# Shaping a nanobody against acylphosphatase

The nanobody covers a stretch of beta strand on a eukaryotic acylphosphatase, along with adjoining parts of a helix and loops. This surface mixes aromatic and small nonpolar side chains with charged lysines and glutamates.

Target sequence: MSNVPTPQMYSKFAFEVGGKVQGVSFRAYTKSHAKRLGLVGWVMNTTQGTVVGECQGEGDSCKSMKNWLETQGSPASRIAWCKFKNETDLLPKLQYVEFKIRK

Starting nanobody: QVQLQESGGGLVQAGGSLRLSCAASGRTSSIKVMGWYRQAPGKEREFVATISRGGYTLYADSVKGRFTISRDNAKNTVYLQMNSLKPEDTAVYYCAAVTAKVSRRFMDKLGMMDYWGQGTQVTVSS

Folding the sequences together gives this model.
């Protein structure tokens, strides 16, 4: 049986969420939840009234974050839809050092 | 970039049929969902039908059993076969597409669509 370590690969995804998602602390809760999961990336409001961003980290953490973005969000939010793009599970290294709110 | 072009609209008697087509061009390999929405005068745009790349379909209750959405992957085209047309079906019909992954629970949501066609008029006379 081989003892060669498997190379560490990260996951990433970009997201957009629509509904009652601005003016409801969505970005702050997204940052807090992402940091709790050990994810790096960013989140921001759009001029179309949606929230967009990117998450990178361990695959299971990304999966949990996607579920949170689709079903929960901040307490005062109402998620009408959520979509993901630029996904990979073969990211060789993280491209951000922290999770931050962008303006 | 994706461009959508509708065709097949027109005037038809109640009880009649029409077939709408929507041809996609540009970066069509990125399209995950395509579908149809409609807008009658004085009303908001409403969901009619969507189809995913994998063939999953969703219909508005008002058109189930009368309308059928289908796709031709080779031509990057979706069709809406509209049978048993009613005056209430009179509207401008818009083709729409999204290039991001969405769960089936959101496939009817107008707000997530990335691209829209210019629309084709369907008029059903009594």
């Amino acid at each position: 049986m081989s003892n060669v370590p498997t190379p560490q690969m990260y996951s990433k995804f970009a997201f957009e969420v629509g509904g009652k998602v601005q003016g409801v602390s969505f970005r702050a809760y997204t940052k807090s939840h992402a940091k709790r999961l050990g994810l790096v990336g960013w989140v921001m409001n759009t001029t179309q009234g949606t929230v967009v961003g990117e998450c990178q980290g361990e695959g299971d953490s990304c999966k949990s974050m996607k579920n949170w973005l689709e079903t929960q969000g901040s307490p005062a939010s109402r998620i009408a839809w959520c979509k993901f793009k630029n996904e990979t599970d073969l990211l060789p290294k993280l491209q951000y050092v922290e999770f931050k709110i962008r303006k | 970039q994706v461009q959508l072009q509708e065709s097949g609209g027109g005037l038809v008697q109640a009880g009649g049929s029409l077939r709408l087509s929507c041809a996609a061009s540009g970066r069509t390999s990125s399209i995950k969902v395509m579908g149809w929405y409609r807008q009658a005068p004085g009303k908001e745009r409403e969901f009619v039908a969507t189809i995913s790349r994998g063939g999953y379909t969703l219909y508005a209750d008002s058109v189930k059993g009368r309308f059928t959405i289908s796709r031709d992957n080779a031509k990057n085209t979706v069709y809406l076969q509209m049978n048993s047309l009613k005056p209430e079906d009179t509207a401008v019909y818009y083709c729409a597409a999204v290039t991001a992954k969405v769960s089936r629970r959101f496939m009817d949501k107008l707000g997530m669509m990335d691209y829209w066609g210019q629309g084709t008029q369907v008029t059903v006379s009594s």

All structures here are computed, and every verdict on binding is a prediction drawn from a modelled interface, not a measurement. Residues are numbered sequentially along each chain, not by an antibody scheme.

The starting nanobody makes contact through its CDR3 loop. Its Phe106, Lys109 and Met112 gather around target Trp81, while its Ala100, Val102 and Asp114 meet target Lys83. Each mutant below alters the running best, which at first is this starting design.

## 1. What does tyrosine in place of Phe106 do?

The mutant ranks far worse than the start. Phe106 rests against target Ala80, Trp81 and Cys82, and with tyrosine the nanobody has no reliable modelled placement. The added hydroxyl may be a poor fit for this largely nonpolar patch.

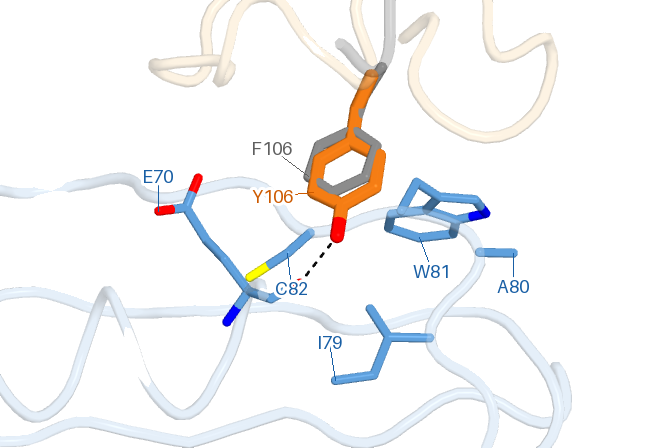
Tyrosine (orange) in place of Phe106 (gray), with target Glu70, Ile79, Ala80, Trp81 and Cys82 (blue). Here and below, any dashes link polar atoms that lie close in one sampled model; the discussion ignores those that don't recur across predictions.

## 2. How does phenylalanine in place of Met112 fare?

It scores far below the start. Met112 lies against target Trp81 and hydrogen-bonds through its backbone to target Lys83, whereas the mutant's position is uncertain. A broad, rigid ring probably cannot fit where the flexible methionine does.

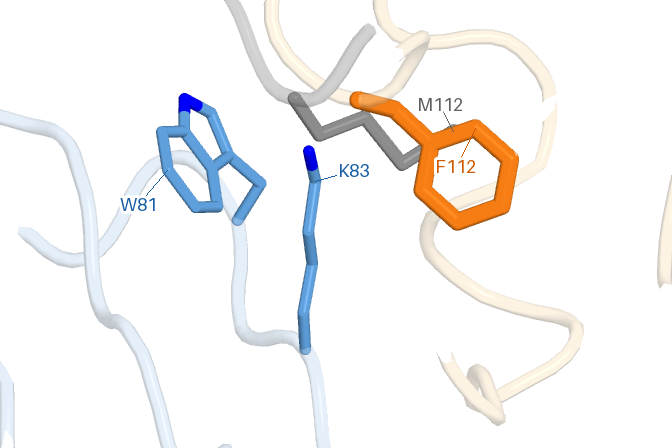
Phenylalanine in place of Met112, beside target Trp81 and Lys83.

## 3. What about isoleucine in place of Met112?

This mutant outperforms the start in silico and becomes the running best. Ile112 keeps both the packing against target Trp81 and the backbone hydrogen bond to target Lys83. Since the partners are unchanged, the gain may come from a compact, branched side chain that has less flexibility to lose on binding.

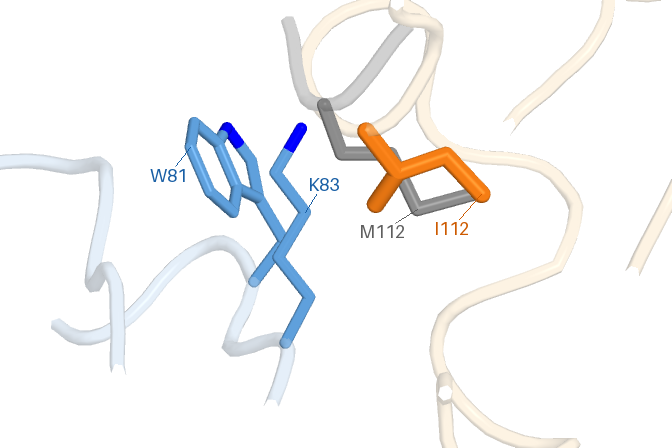
Isoleucine in place of Met112, beside target Trp81 and Lys83.

## 4. What follows from serine in place of Arg105?

The mutation is predicted to be very harmful. Arg105 in CDR3 only grazes Glu70 and Thr71 on the target helix, yet serine leaves no dependable model of the complex. Such light contact hardly explains the loss, though longer-range attraction to the glutamate may matter.

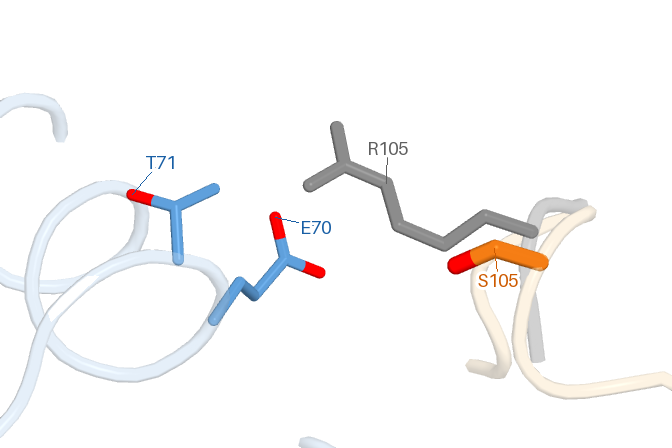
Serine in place of Arg105, overlaid on the earlier pose near target Glu70 and Thr71.

## 5. How does proline in place of Leu110 rank?

It ranks about level with the running best and is not carried forward. Neither residue at this CDR3 position keeps contact with the target, and the loop appears to tolerate proline's restricted backbone here.

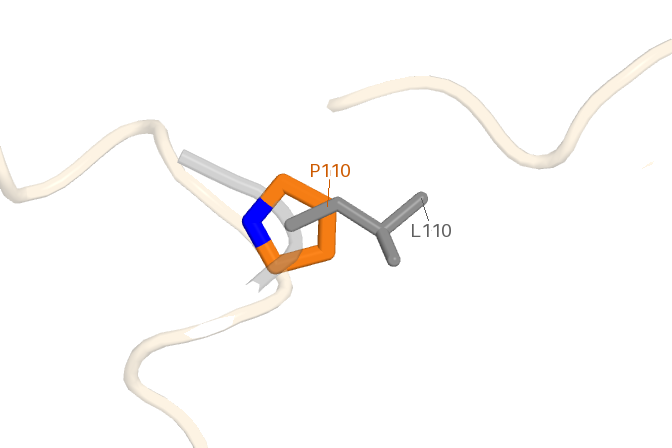
Proline in place of Leu110, with no target residue near enough to show.

## 6. What does threonine in place of Val98 do?

The mutant scores above the running best and replaces it. Val98, at the base of CDR3, brushes target Lys83, while Thr98 has no lasting target contact. The new interactions arise elsewhere: the backbone of binder Gly111 hydrogen-bonds to target Lys83, and binder Asp114 gains a salt bridge to target Lys85. Threonine, similar to valine in shape but polar, may subtly adjust how the loop sits.

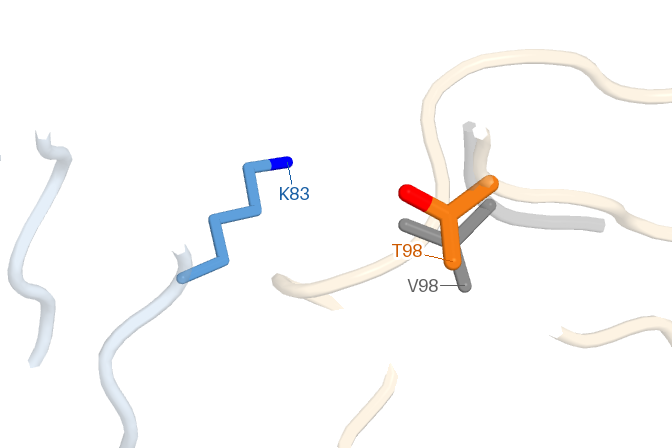
Threonine in place of Val98, with target Lys83.

## 7. What happens with isoleucine in place of Lys101 and arginine in place of Asp114?

The pair ranks far worse, and no convincing complex emerges. In the running best, Lys101 hydrogen-bonds backbone to backbone with target Phe84, and Asp114 forms salt bridges with target Lys83 and Lys85. Placing a positive arginine beside those lysines is a plausible cause, but neither mutation is tested alone.

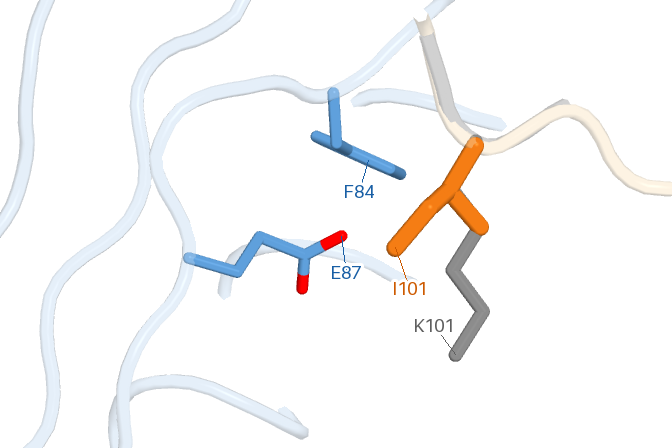
Isoleucine in place of Lys101, overlaid on the earlier pose near target Phe84 and Glu87.

## 8. How do tryptophan in place of Lys101 and glutamate in place of Met113 fare?

Together they score far below the running best. Trp101 retains the backbone bond to target Phe84 and adds packing against it, while Glu113 loses methionine's faint contact with target Lys83. These contacts do not account for so large a drop, and either mutation could be responsible.

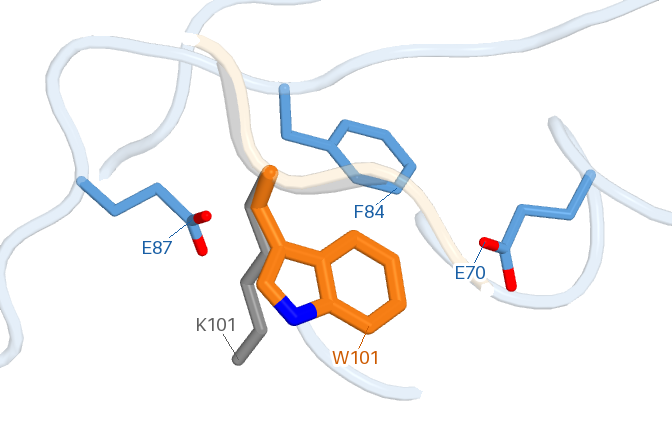
Tryptophan in place of Lys101, with target Glu70, Phe84 and Glu87.

## 9. What about leucine in place of Lys109?

This mutant underperforms badly in silico. Lys109 leans on target Trp81; leucine loses that contact, and the nanobody adopts a different pose. Lysine's long chain and positive tip can both interact favorably with an aromatic ring, which may be why a shorter, purely hydrophobic residue is no substitute.

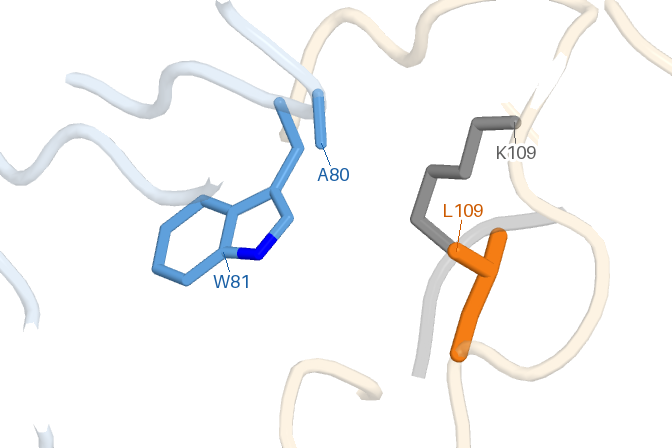
Leucine in place of Lys109, with target Ala80 and Trp81.

## 10. What happens with isoleucine in place of Val33 and threonine in place of Lys101?

The combination is predicted to be helpful, and both mutations join the running best. Thr101 preserves the backbone bond to target Phe84 and adds a hydrogen bond to Glu87 in a target loop. Position 33 in CDR1 has no persistent target contact before or after. The new bond could explain the gain, though an indirect effect of Ile33 cannot be excluded.

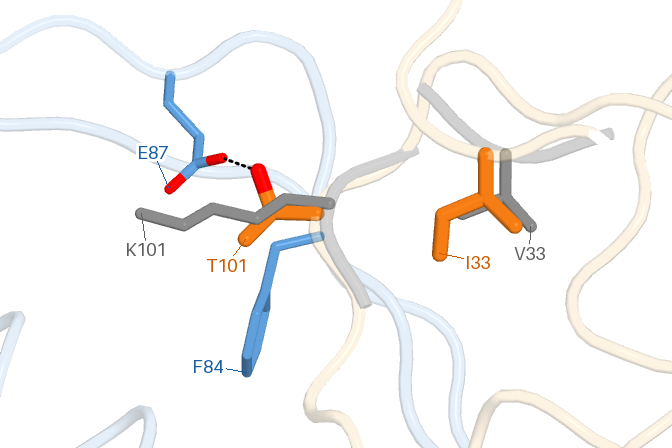
Threonine in place of Lys101 and isoleucine in place of Val33, with target Phe84 and Glu87.

## 11. How do tyrosine in place of Arg104 and tyrosine in place of Phe106 rank?

They rank worse than the running best. Neither residue at CDR3 position 104 engages the target steadily. Phe106 by now also packs against target Glu70; Tyr106 trades that for a hydrogen bond to the glutamate's backbone, while still covering target Ala80, Trp81 and Cys82. The bond may not repay the cost of burying a hydroxyl, although losing Arg104 could also contribute.

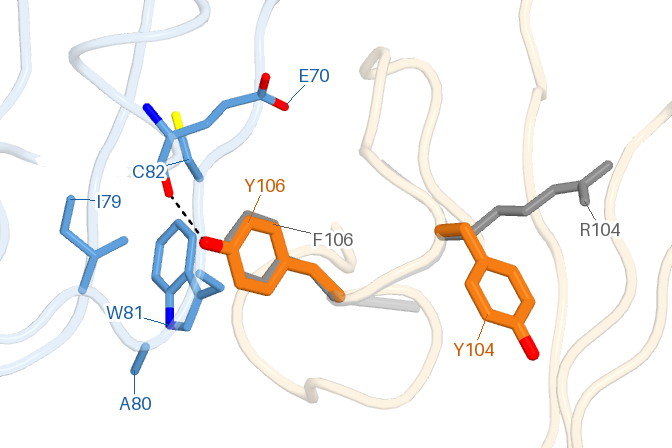
Tyrosines in place of Arg104 and Phe106, with target Glu70 and Ile79 through Cys82.

## 12. What follows from lysine in place of Arg105?

The mutation is predicted to be harmless, but with no clear gain, Arg105 stays. Lysine skims target Glu70 and Thr71 just as arginine does. Set beside the serine result, this suggests that length, positive charge or both matter here.

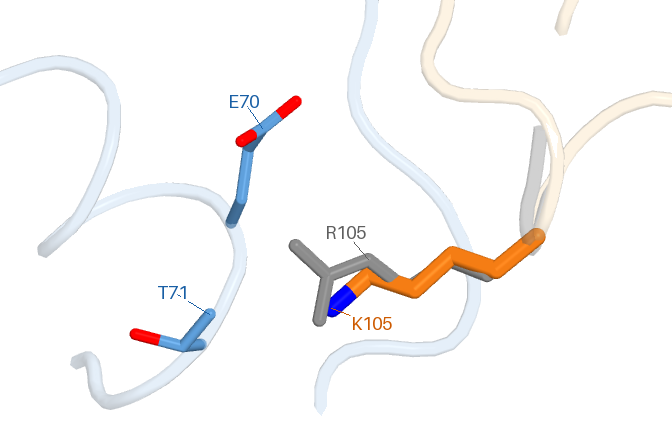
Lysine in place of Arg105, near target Glu70 and Thr71.

## 13. What does serine in place of Tyr56 do?

The ranking hardly moves, and the running best keeps Tyr56. This CDR2 position has no sustained target contact with either residue, which probably explains why the ring is dispensable.

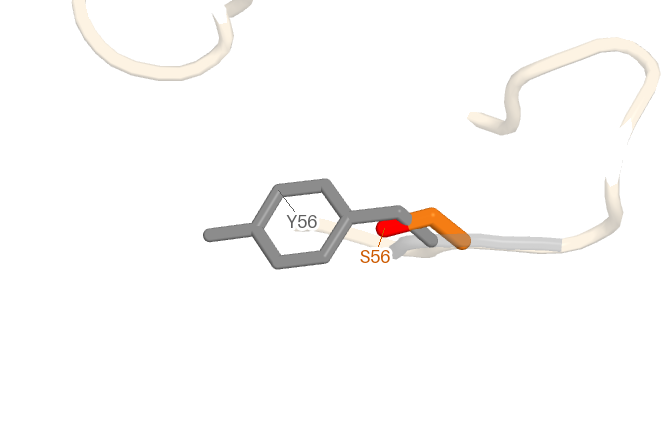
Serine in place of Tyr56, with no target residue close enough to draw.

## 14. How does leucine in place of Val102 fare?

It scores far below the running best. Val102 sits against target Lys83, and the leucine mutant cannot be placed with confidence. The space along the strand may suit short, beta-branched valine and leave no room for a longer side chain.

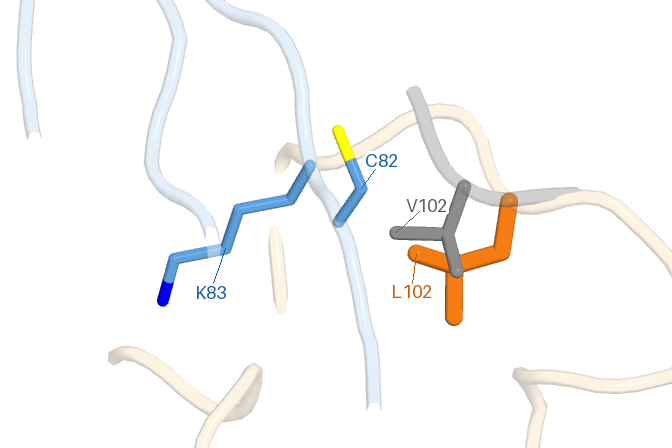
Leucine in place of Val102, overlaid on the earlier pose near target Cys82 and Lys83.

## 15. What about tryptophan in place of Thr99?

This mutation is predicted to be severely harmful. Thr99 in CDR3 makes only glancing contact with target Lys85, and tryptophan leaves the binding mode unresolved. Its bulk may distort the loop or crowd the target.

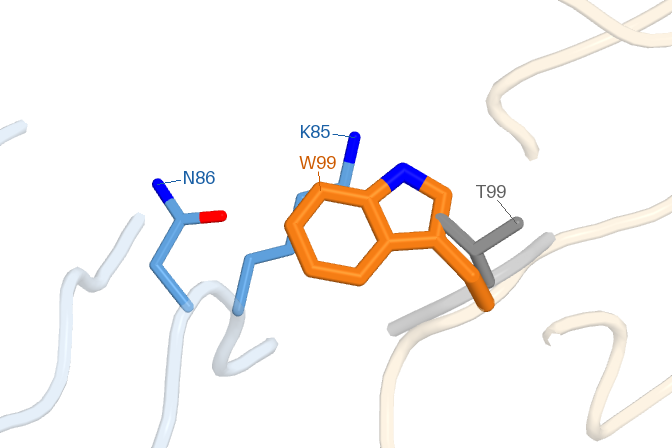
Tryptophan in place of Thr99, overlaid on the earlier pose near target Lys85 and Asn86.

## 16. How do tyrosine in place of Arg105 and leucine in place of Phe106 rank?

They rank far worse and yield no trustworthy pose. The mutant gives up both the positive charge near target Glu70 and the ring that spans target Glu70, Ala80, Trp81 and Cys82. Either loss might be enough.

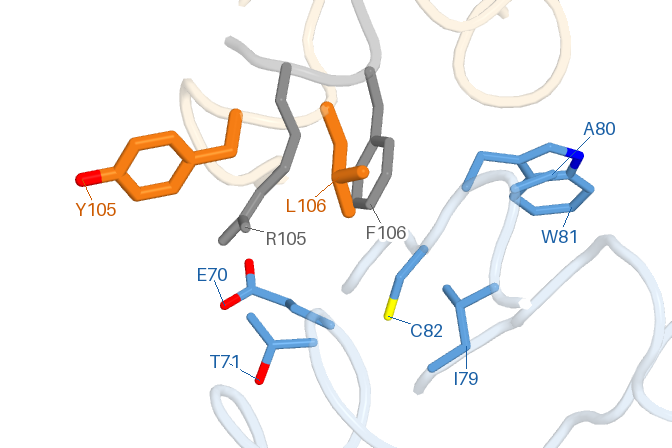
Tyrosine in place of Arg105 and leucine in place of Phe106, with target Glu70, Thr71 and Ile79 through Cys82.

## 17. What happens with isoleucine in place of Leu58 and tyrosine in place of Lys109?

In silico, the pair underperforms by a wide margin, and its placement is uncertain. Leu58 in CDR2 has no stable target contact, whereas Lys109 lies against target Trp81. Losing the lysine is the likelier cause, given the earlier leucine result there, but the effects are not separated.

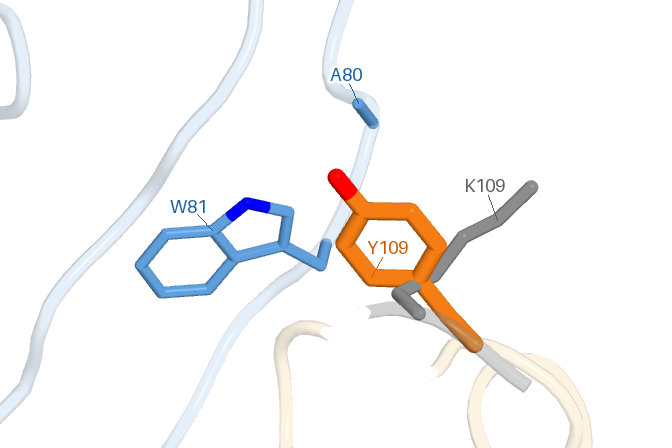
Tyrosine in place of Lys109, with target Ala80 and Trp81.

## 18. What follows from arginine in place of Lys32 and tyrosine in place of Phe106?

The mutant scores below the running best. In CDR1, Arg32 loses lysine's slight contact with target Glu87. Tyr106 again covers target Ala80, Trp81 and Cys82 and hydrogen-bonds to the backbone of target Glu70. Every mutant carrying this tyrosine falls behind, which casts suspicion on the hydroxyl without clearing Arg32.

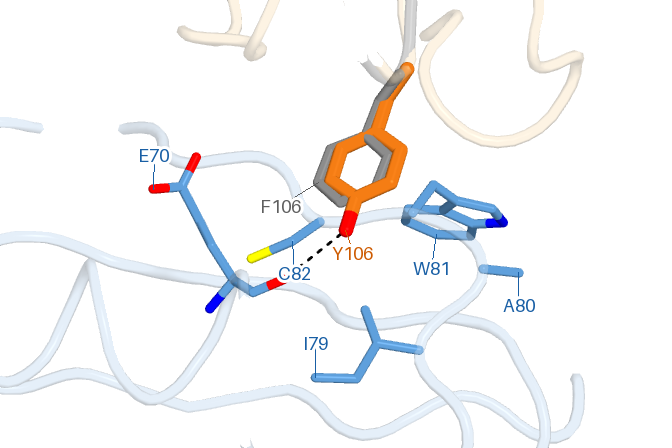
Tyrosine in place of Phe106, with target Glu70 and Ile79 through Cys82.

## 19. How do asparagine in place of Ser103 and valine in place of Phe106 fare?

The combination ranks far worse, with no well-defined complex. In the running best, Ser103 in CDR3 hydrogen-bonds to target Glu70, and Phe106 reaches from that helix residue to the strand. Valine is probably too small to cover the same surface, and asparagine may disturb the hydrogen bond.

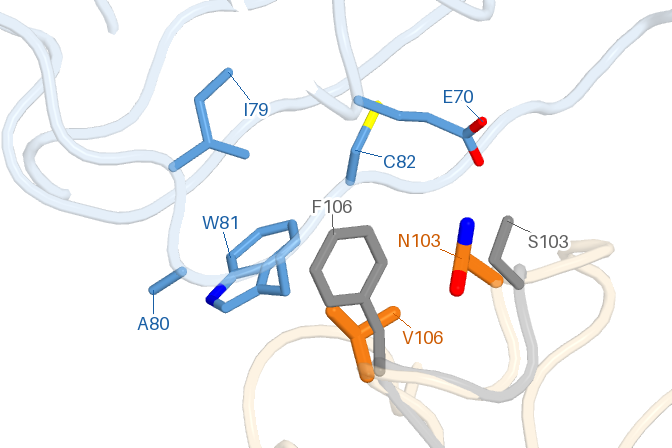
Asparagine in place of Ser103 and valine in place of Phe106, overlaid on the earlier pose near target Glu70 and Ile79 through Cys82.

## The overall best

Mutant 10 is the best of the series, ranking far better than the start with a confidently predicted interface. It carries isoleucine in place of Val33, threonine in place of Val98, threonine in place of Lys101 and isoleucine in place of Met112.

Final nanobody: QVQLQESGGGLVQAGGSLRLSCAASGRTSSIKIMGWYRQAPGKEREFVATISRGGYTLYADSVKGRFTISRDNAKNTVYLQMNSLKPEDTAVYYCAATTATVSRRFMDKLGIMDYWGQGTQVTVSS

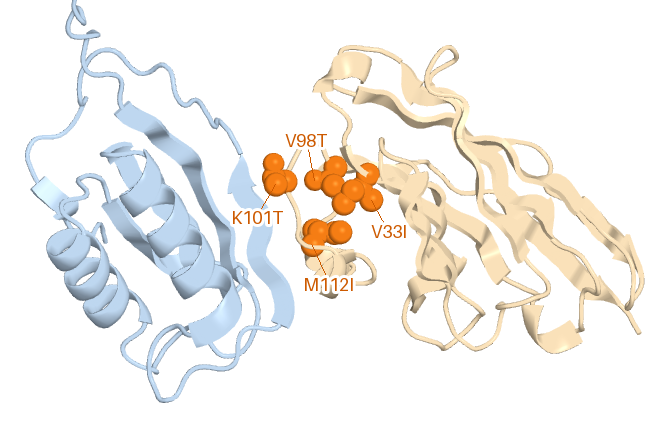
The final complex, with the target pale blue, the nanobody pale orange and side chains that differ from the start as orange spheres.

## What this target wants from a binder

The predictions favor a CDR3 loop fitted closely along the target strand. Around target Trp81, they prefer phenylalanine at binder position 106, lysine at 109 and a compact aliphatic residue, isoleucine, at 112. Target Lys83 and Lys85 are met by the binder's small Ala100 and negative Asp114, with its Val102 also against the first of those lysines. Backbone hydrogen bonds from binder positions 101, 111 and 112 tie the loop to the strand.

At the margins, the favored design offers small hydroxyl residues, Ser103 to target Glu70 and Thr101 to target Glu87, and keeps a long, positive side chain at 105. Its Thr98 appears to help indirectly.

The predictions disfavor extra bulk at binder positions 99, 102 and 112, serine at 105, and the replacements tried for Phe106 and Lys109. Reversing the charge at 114 also looks risky, though that evidence comes from a paired mutation.